# Fitting a minibinder to a four-helix bundle

The target is a four-helix bundle protein from the Patescibacteria group: MPYNNYPKYNNYNRPSGGSYSPKKPVKSFMDLEIYQQALAASVAAAGITLIKDKKKKERIKEEAENLIIHNLLPCALGLPHLIAEAHSFRFGAGTDCLVLLEKTMVNCNKLVVYLEQVRDICQTSKEHDFFQELIKKYLYIRRKTLNLQRVWKKYIEHPDVPLPKLPLR

The starting design is a 73-residue minibinder: DDDDDFFDDEEIDDDEFNNYLEFFEDLIDVYAEANGGHLTPEVKAYLLRQLRRMEKYLTKDQYDRLYDKVMDR

This is the structural model for those sequences.
Amino acid sequence: MPYNNYPKYNNYNRPSGGSYSPKKPVKSFMDLEIYQQALAASVAAAGITLIKDKKKKERIKEEAENLIIHNLLPCALGLPHLIAEAHSFRFGAGTDCLVLLEKTMVNCNKLVVYLEQVRDICQTSKEHDFFQELIKKYLYIRRKTLNLQRVWKKYIEHPDVPLPKLPLR
Amino acid sequence: DDDDDFFDDEEIDDDEFNNYLEFFEDLIDVYAEANGGHLTPEVKAYLLRQLRRMEKYLTKDQYDRLYDKVMDR
């Protein structure tokens, strides 16, 4: 079965209408797929461990391995936080939510680079396929984040049809 | 078609489209809560304009349900 492609011949790839009924006045950030995927990816990234070389003569390599992991982990752990924060500001004044989604996408790119560095430079508990799957997940998150940013931008920044201001108390 | 098109690309997956619908429904609820449970005429006009721009991507049942939700608030 194809991976996440938009089907061209599908009969009912869209949800059947009428079965969805919003039961909450405001959606939680936990309902966002990009949040769920970023959280799962951060848990996977946190499971990467360095395997220590018994020889101590490779101090420069050990410093590089530690530096790469030291940069990877905070970025991976922080990504779901950026998404949650962006969602929290989606109806706020200004465009802070759009900037936070942009930063989310930049950090996805950084995570791909860090994961390639860990895969190719570090001795770890994980095999090549683990890194390839995690890289694919961050590229997926980046693409979906772009789509979400486009959605929110259409409502927030439309110059000819501006979002009406919320009334004050 | 391009003048009235709500979406930039010709292909929109179901996830992306659902995001547009969820944001639209959130707008209904947020503006109604801010106004005693009702939408002002200005907000109704805005929401109906956005709904019309999305109409060709909705089933008749989806469109009618959303239209009624806006008009009944």
């Amino acid at each position: 079965m194809p991976y996440n492609n938009y089907p061209k011949y599908n009969n009912y790839n869209r949800p059947s209408g009428g079965s969805y009924s919003p039961k909450k006045p405001v959606k939680s950030f936990m309902d966002l797929e990009i949040y769920q995927q970023a959280l799962a990816a951060s848990v996977a990234a946190a499971g990467i461990t360095l395997i220590k070389d018994k020889k101590k003569k490779e101090r420069i390599k050990e410093e590089a391995e530690n530096l790469i992991i030291h940069n990877l982990l905070p970025c991976a752990l922080g990504l779901p936080h950026l998404i949650a924060e962006a969602h929290s500001f989606r109806f706020g004044a200004g465009t802070d939510c759009l900037v936070l989604l942009e930063k989310t996408m930049v950090n996805c790119n950084k995570l791909v680079v860090y994961l390639e560095q860990v895969r190719d430079i570090c001795q770890t508990s994980k095999e090549h396929d683990f890194f390839q799957e995690l890289i694919k997940k961050y590229l997926y998150i980046r693409r979906k984040t772009l789509n979400l940013q486009r959605v929110w931008k259409k409502y927030i920044e439309h110059p000819d049809v501006p979002l009406p201001k919320l009334p004050l108390r | 078609d391009d003048d009235d098109d709500f979406f930039d690309d010709e292909e929109i997956d179901d996830d992306e489209f659902n995001n547009y619908l969820e944001f639209f429904e959130d707008l209904i609820d947020v503006y109604a809560e801010a106004n005693g449970g009702h939408l002002t005429p200005e907000v109704k006009a805005y929401l109906l304009r956005q709904l019309r721009r999305m109409e060709k991507y909705l089933t008749k049942d989806q469109y009618d349900r959303l239209y009624d939700k806006v008009m009944d608030r």

The site on the target combines helical residues, notably Val151, Trp152, Lys154 and Tyr155, with a loop bearing Arg90 and Phe91 and a proline-rich tail. The binder lays helix 1 across the aromatic residues and helix 2 against the tail.

All structures and binding outcomes here are computational estimates, and none has been measured. Each round is compared with the parent, the best design up to that point.

## Round 1: Glu25Gly

Glu25Gly lowers predicted affinity. In the parent, this helix 1 glutamate only grazes target Tyr20 and Pro22, yet the variant cannot be placed reliably. Losing a negative charge near a lysine-rich target may matter, and glycine also tends to loosen helices.

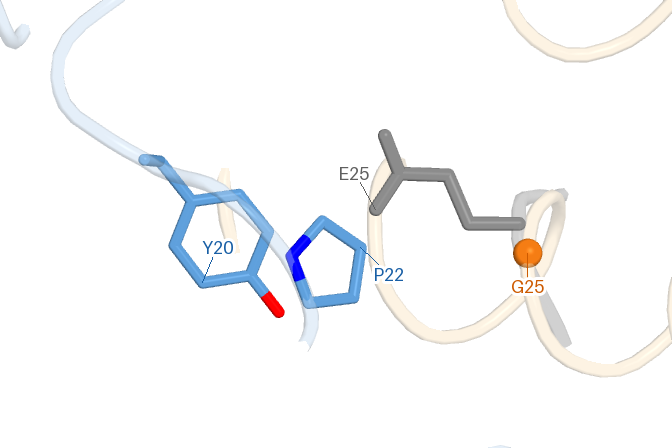
Glu25Gly overlaid on the parent's pose near target Tyr20 and Pro22, with the old side chain gray, the new one orange and target residues blue. These views use one predicted model apiece and draw its polar contacts as dashes; a bond that most other predictions lack is treated as absent in the text.

## Round 2: Asp15Glu, Phe17Lys and Tyr20Phe

With Asp15Glu, Phe17Lys and Tyr20Phe, all in helix 1, the binder is predicted to hold the target less firmly. The parent's Asp15 brushes target Lys144, and its Phe17 rests on target Arg14, where lysine would bring like charges together. Binder Tyr20 lies against target Val151 and Lys154, with a backbone hydrogen bond to Tyr155. No dependable pose emerges, and no single substitution can be blamed.

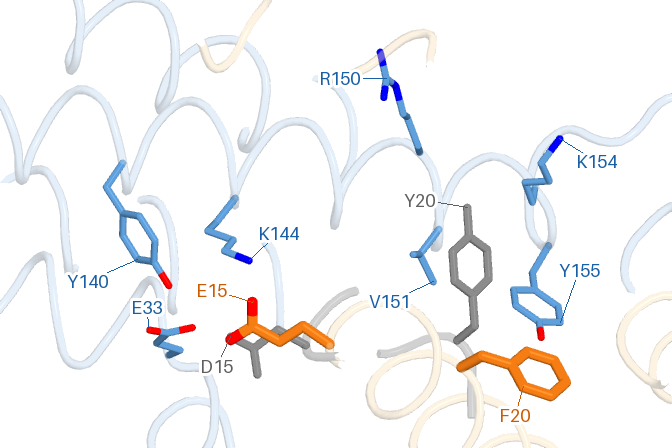
Tyr20Phe and Asp15Glu overlaid on the parent's pose, with target Lys144, Val151, Lys154 and Tyr155.

## Round 3: Leu27Ala and Gln50Lys

The pair Leu27Ala and Gln50Lys is predicted to outperform the parent. In helix 1, alanine keeps leucine's contacts with target Phe91 and Tyr155 but gives up Leu163. In helix 2, glutamine's marginal contacts give way to a lysine that lies against target Tyr155 and hydrogen-bonds to its backbone. The binder repositions, perhaps because the smaller residue lets it settle while the longer one anchors it. Both substitutions are carried forward.

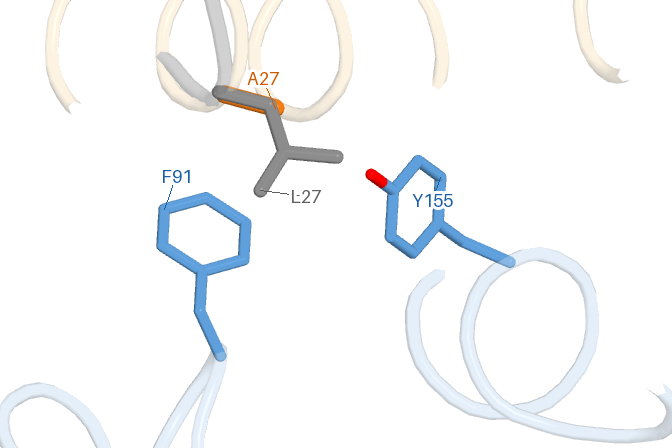
Leu27Ala beside target Phe91 and Tyr155, with the parent overlaid on the new pose.

## Round 4: Phe6Leu and Phe23Trp

Phe6Leu with Phe23Trp is a probable impairment in the model, which finds no convincing pose. In the parent, loop residue Phe6 touches target Lys154, while Phe23 of helix 1 nestles among target Arg90, Phe91, Trp152 and Tyr155. Tryptophan may be too large for that space, although the loop change could also contribute.

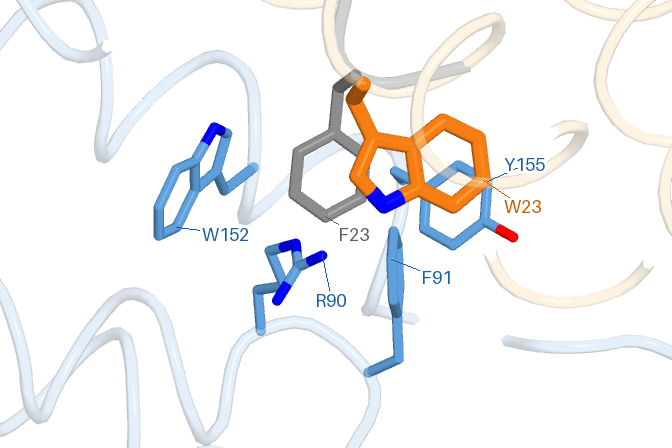
Phe23Trp overlaid on the parent's pose among target Arg90, Phe91, Trp152 and Tyr155.

## Round 5: Asp15Glu

The Asp15Glu variant is predicted to be a much better binder than the parent. Both acids form a salt bridge from helix 1 to target Lys144, and binder Phe7 loses its contact with target Lys154, so the contacts alone do not explain the gain. Glutamate's longer reach and greater helix propensity may help. The substitution is kept, and its benefit here suggests that its companions caused the loss in round 2.

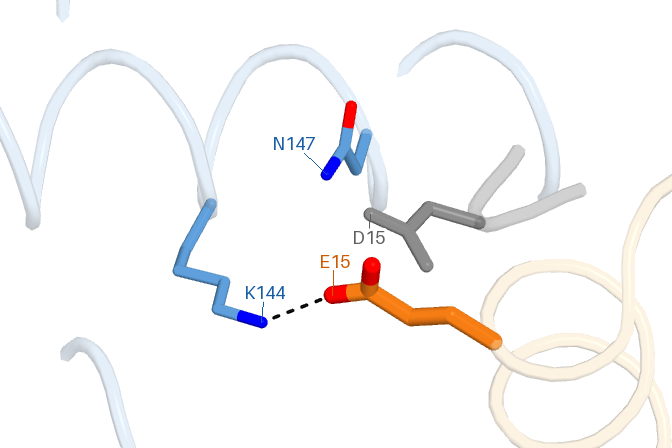
Asp15Glu with target Lys144 and Asn147.

## Round 6: Ala45Trp and Met54Trp

Predicted affinity falls sharply with Ala45Trp and Met54Trp, both in helix 2. Trp45 reaches target Tyr6, where alanine had no steady partner, and Trp54 keeps methionine's contact with target Lys154. However, the binder moves: its Tyr20 and Phe24 leave target Tyr155, and its Phe23 leaves target Ile156. The added bulk seems to buy a peripheral contact at the expense of central packing.

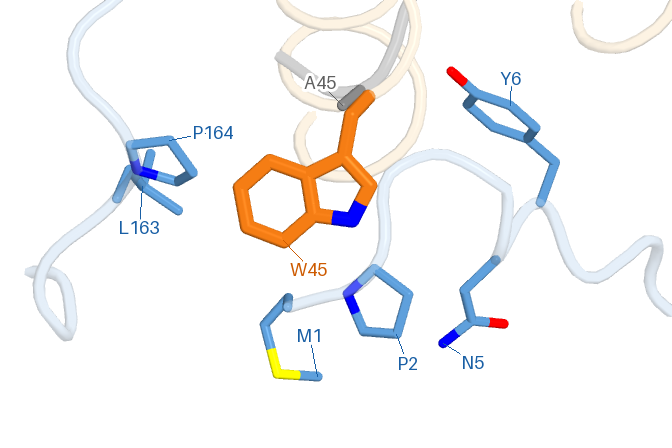
Ala45Trp with nearby target residues, including Tyr6, Leu163 and Pro164.

## Round 7: Val30Tyr

With Val30Tyr, the modelled hold on the target is far weaker. Valine in helix 1 touches target Val26, Phe91 and Leu166. Tyrosine trades Val26 for Arg169 and hydrogen-bonds to the backbone of target Pro167. Meanwhile binder Phe23, Phe24 and Met54 lose target Ile156, Tyr155 and Lys154, respectively. In this parent, accommodating the ring apparently displaces more valuable contacts.

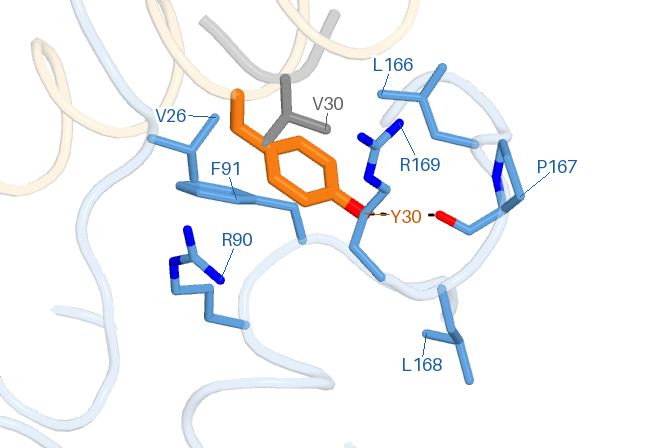
Val30Tyr with target Val26, Phe91, Leu166, Pro167 and Arg169.

## Round 8: Leu48Glu, Lys50Val and Glu55Phe

The helix 2 set Leu48Glu, Lys50Val and Glu55Phe is computed to fall far short of the parent. Position 48 has no steady partner either way, and Phe55 gains one in target Pro7. Val50 still touches target Tyr155, but its side chain cannot supply lysine's hydrogen bond. Binder Phe23 and Phe24 again lose target Ile156 and Tyr155. The missing anchor is a plausible cause, though it is not tested alone.

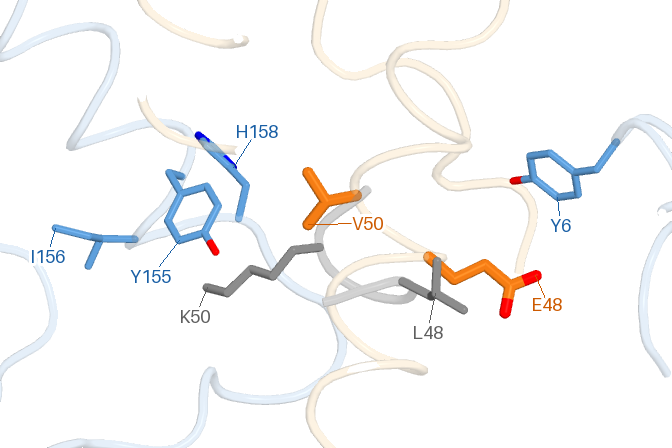
Lys50Val and Leu48Glu with target Tyr6, Tyr155, Ile156 and His158.

## Round 9: Glu25Arg

Glu25Arg probably impairs binding, according to the prediction. The parent's glutamate has no steady partner, and arginine only skims target Pro25 as the pose shifts. Contacts explain little, but both replacements at this position remove an acid, which suggests a longer-range electrostatic role.

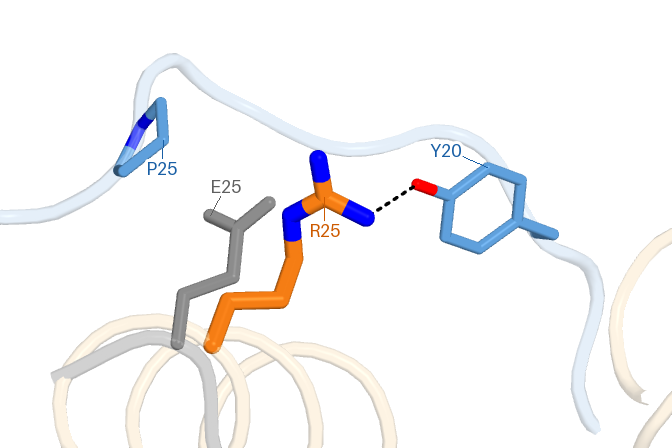
Glu25Arg near target Tyr20 and Pro25, with the parent overlaid on the new pose.

## Round 10: Tyr57Phe and Asp72Glu

The variant with Tyr57Phe and Asp72Glu looks like a much worse binder in the model. In helix 2, Phe57 loses tyrosine's contact with target Lys154, and in helix 3, Glu72 loses a faint one with target Ser19. The pose changes, also separating binder Met54 from target Lys154 and binder Phe24 from target Tyr155. That lost packing may explain the result, but which substitution triggers it is unclear.

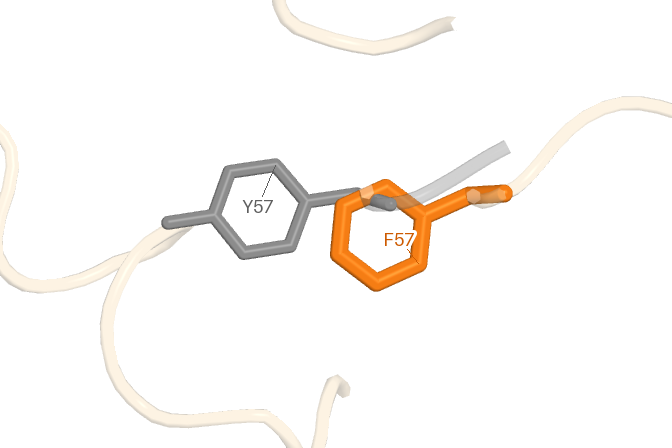
Tyr57Phe, with the parent overlaid on the new pose and no target residue near enough to draw.

## Round 11: Arg53Tyr

Arg53Tyr improves predicted affinity. Arginine in helix 2 lies against target His158 and forms a salt bridge with Asp160. Tyrosine keeps the histidine contact and instead hydrogen-bonds to the backbone of target Pro159, while binder Glu33 gains a salt bridge with target Arg169. A rigid ring with a polar tip may suit this loop better than a flexible cation. Tyr53 joins the parent.

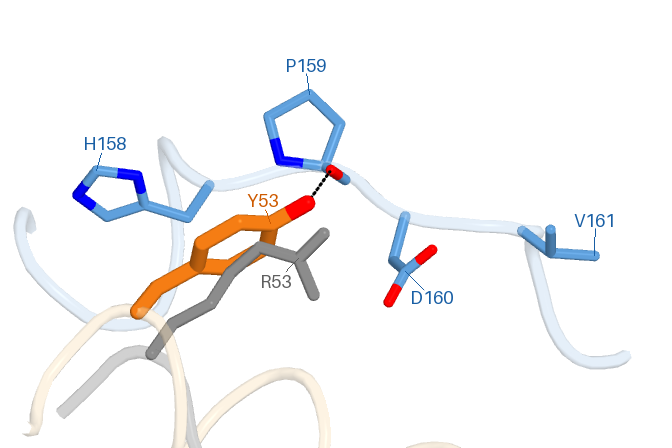
Arg53Tyr with target His158, Pro159, Asp160 and Val161.

## Round 12: Leu47Tyr and Tyr57Asp

With Leu47Tyr and Tyr57Asp in helix 2, the binder is expected to hold the target much less firmly. The parent's Leu47 lightly touches target Tyr155, and its Tyr57 rests on target Lys154. The variant has no trustworthy pose. Tyrosine may crowd position 47, while aspartate, despite its complementary charge, cannot cover a lysine's hydrocarbon stem as a ring does.

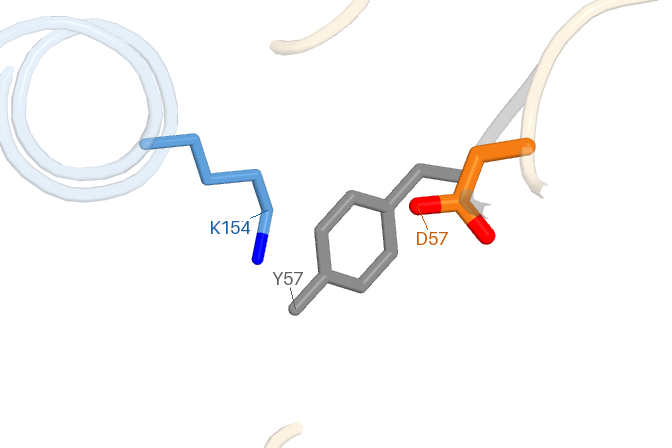
Tyr57Asp overlaid on the parent's pose beside target Lys154.

## Round 13: Glu16Gln, Glu22Pro and Val43Ala

Together, Glu16Gln, Glu22Pro and Val43Ala underperform the parent in the prediction. In helix 1, position 16 still touches target Val151, and position 22 still grazes target Lys27. Ala43 in helix 2 gains a faint contact with target Leu163. The binder shifts, its Asn19 leaving target Val151 and its Tyr20 leaving target Tyr155. Proline may distort the helix just before binder Phe23, and the lost acids may also count.

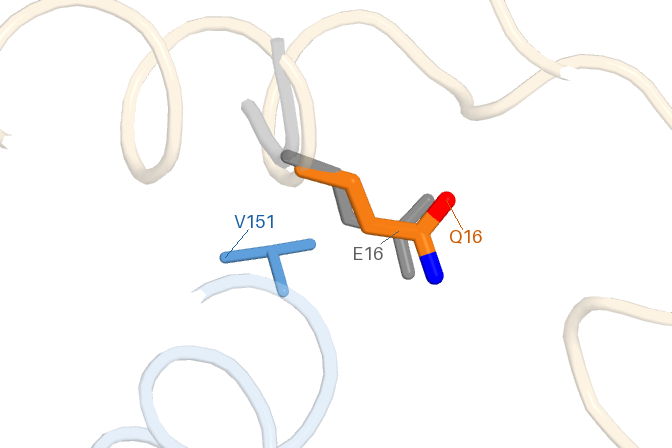
Glu16Gln beside target Val151, with the parent overlaid on the new pose.

## Round 14: Asn18Glu, Val30Tyr and Tyr57Phe

Asn18Glu, Val30Tyr and Tyr57Phe make a probable improvement in the model. Position 18 in helix 1 has no steady partner before or after. Tyr30 retains only target Phe91 from valine's contacts, and Phe57 stays on target Lys154. In the shifted pose, binder Glu42 meets target Pro164 and hydrogen-bonds to the backbone of Lys165, and binder Lys50 adds a bond to the backbone of target Ile156. The salt bridge from binder Glu33 is lost.

Val30Tyr alone and Tyr57Phe with Asp72Glu fared badly earlier, so their effects appear to depend on context, perhaps on Tyr53 or Glu18. The whole set is carried forward.

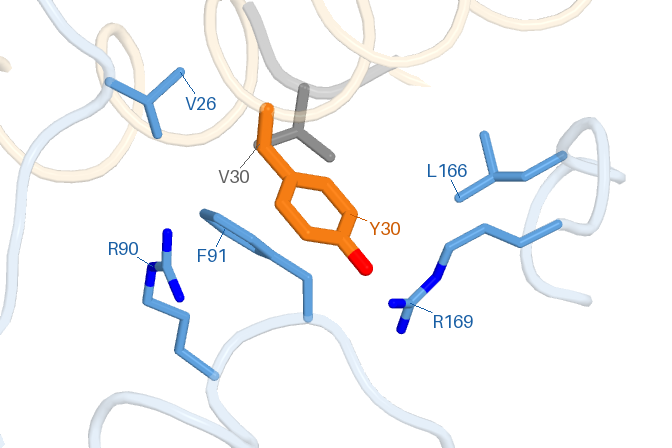
Val30Tyr with target Val26, Arg90, Phe91, Leu166 and Arg169.

## Round 15: Ala34His

The Ala34His variant is predicted to bind worse than the parent. Alanine in helix 1 skims target Leu166 and Pro167, whereas histidine presses against Leu166. The pose moves, breaking binder Glu42's hydrogen bond and the contacts of binder Glu33 with target Val26 and binder Tyr53 with target Lys154. The larger residue may push the binder away from the tail.

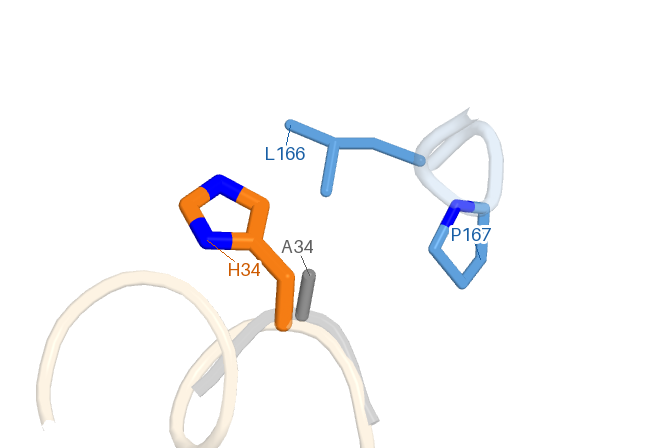
Ala34His near target Leu166 and Pro167, with the parent overlaid on the new pose.

## The resulting design

The best design comes from round 14: DDDDDFFDDEEIDDEEFENYLEFFEDAIDYYAEANGGHLTPEVKAYLLRKLRYMEKFLTKDQYDRLYDKVMDR

It carries Asp15Glu, Asn18Glu, Leu27Ala, Val30Tyr, Gln50Lys, Arg53Tyr and Tyr57Phe. Its interface is modelled with confidence, and its predicted binding is far better than that of the starting design.

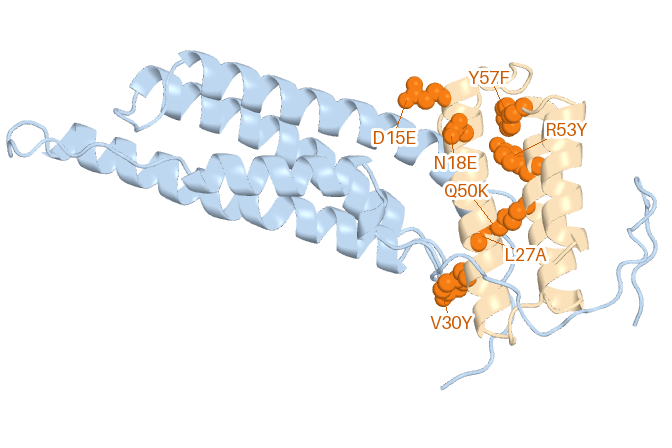
The final complex, with the target pale blue, the binder pale orange and side chains that differ from the start as orange spheres.

## What this target wants

The predictions favor aromatic residues at binder positions 20, 23 and 24 around target Tyr155, with Phe23 also reaching Phe91 and Trp152 and a small Ala27 alongside. Binder Glu15 and Asp26 supply salt bridges to target Lys144 and Arg90. Along the target's tail, the favored arrangement has binder Tyr31 and Tyr46 packing on nonpolar residues while Glu42 and Lys50 hydrogen-bond to backbone. Binder Tyr53, Met54 and Phe57 cover target Lys154 and, through Tyr53, His158. Tyrosine at position 30 is favored only in combination.

The predictions disfavor replacing binder Glu25 with glycine or arginine and enlarging Ala34 to histidine. With less certainty, since these came in groups, they disfavor proline within helix 1, extra bulk at positions 23, 45, 47 and 54, valine at 50 and aspartate at 57. Above all, they warn against new peripheral contacts that cost the packing around target Tyr155.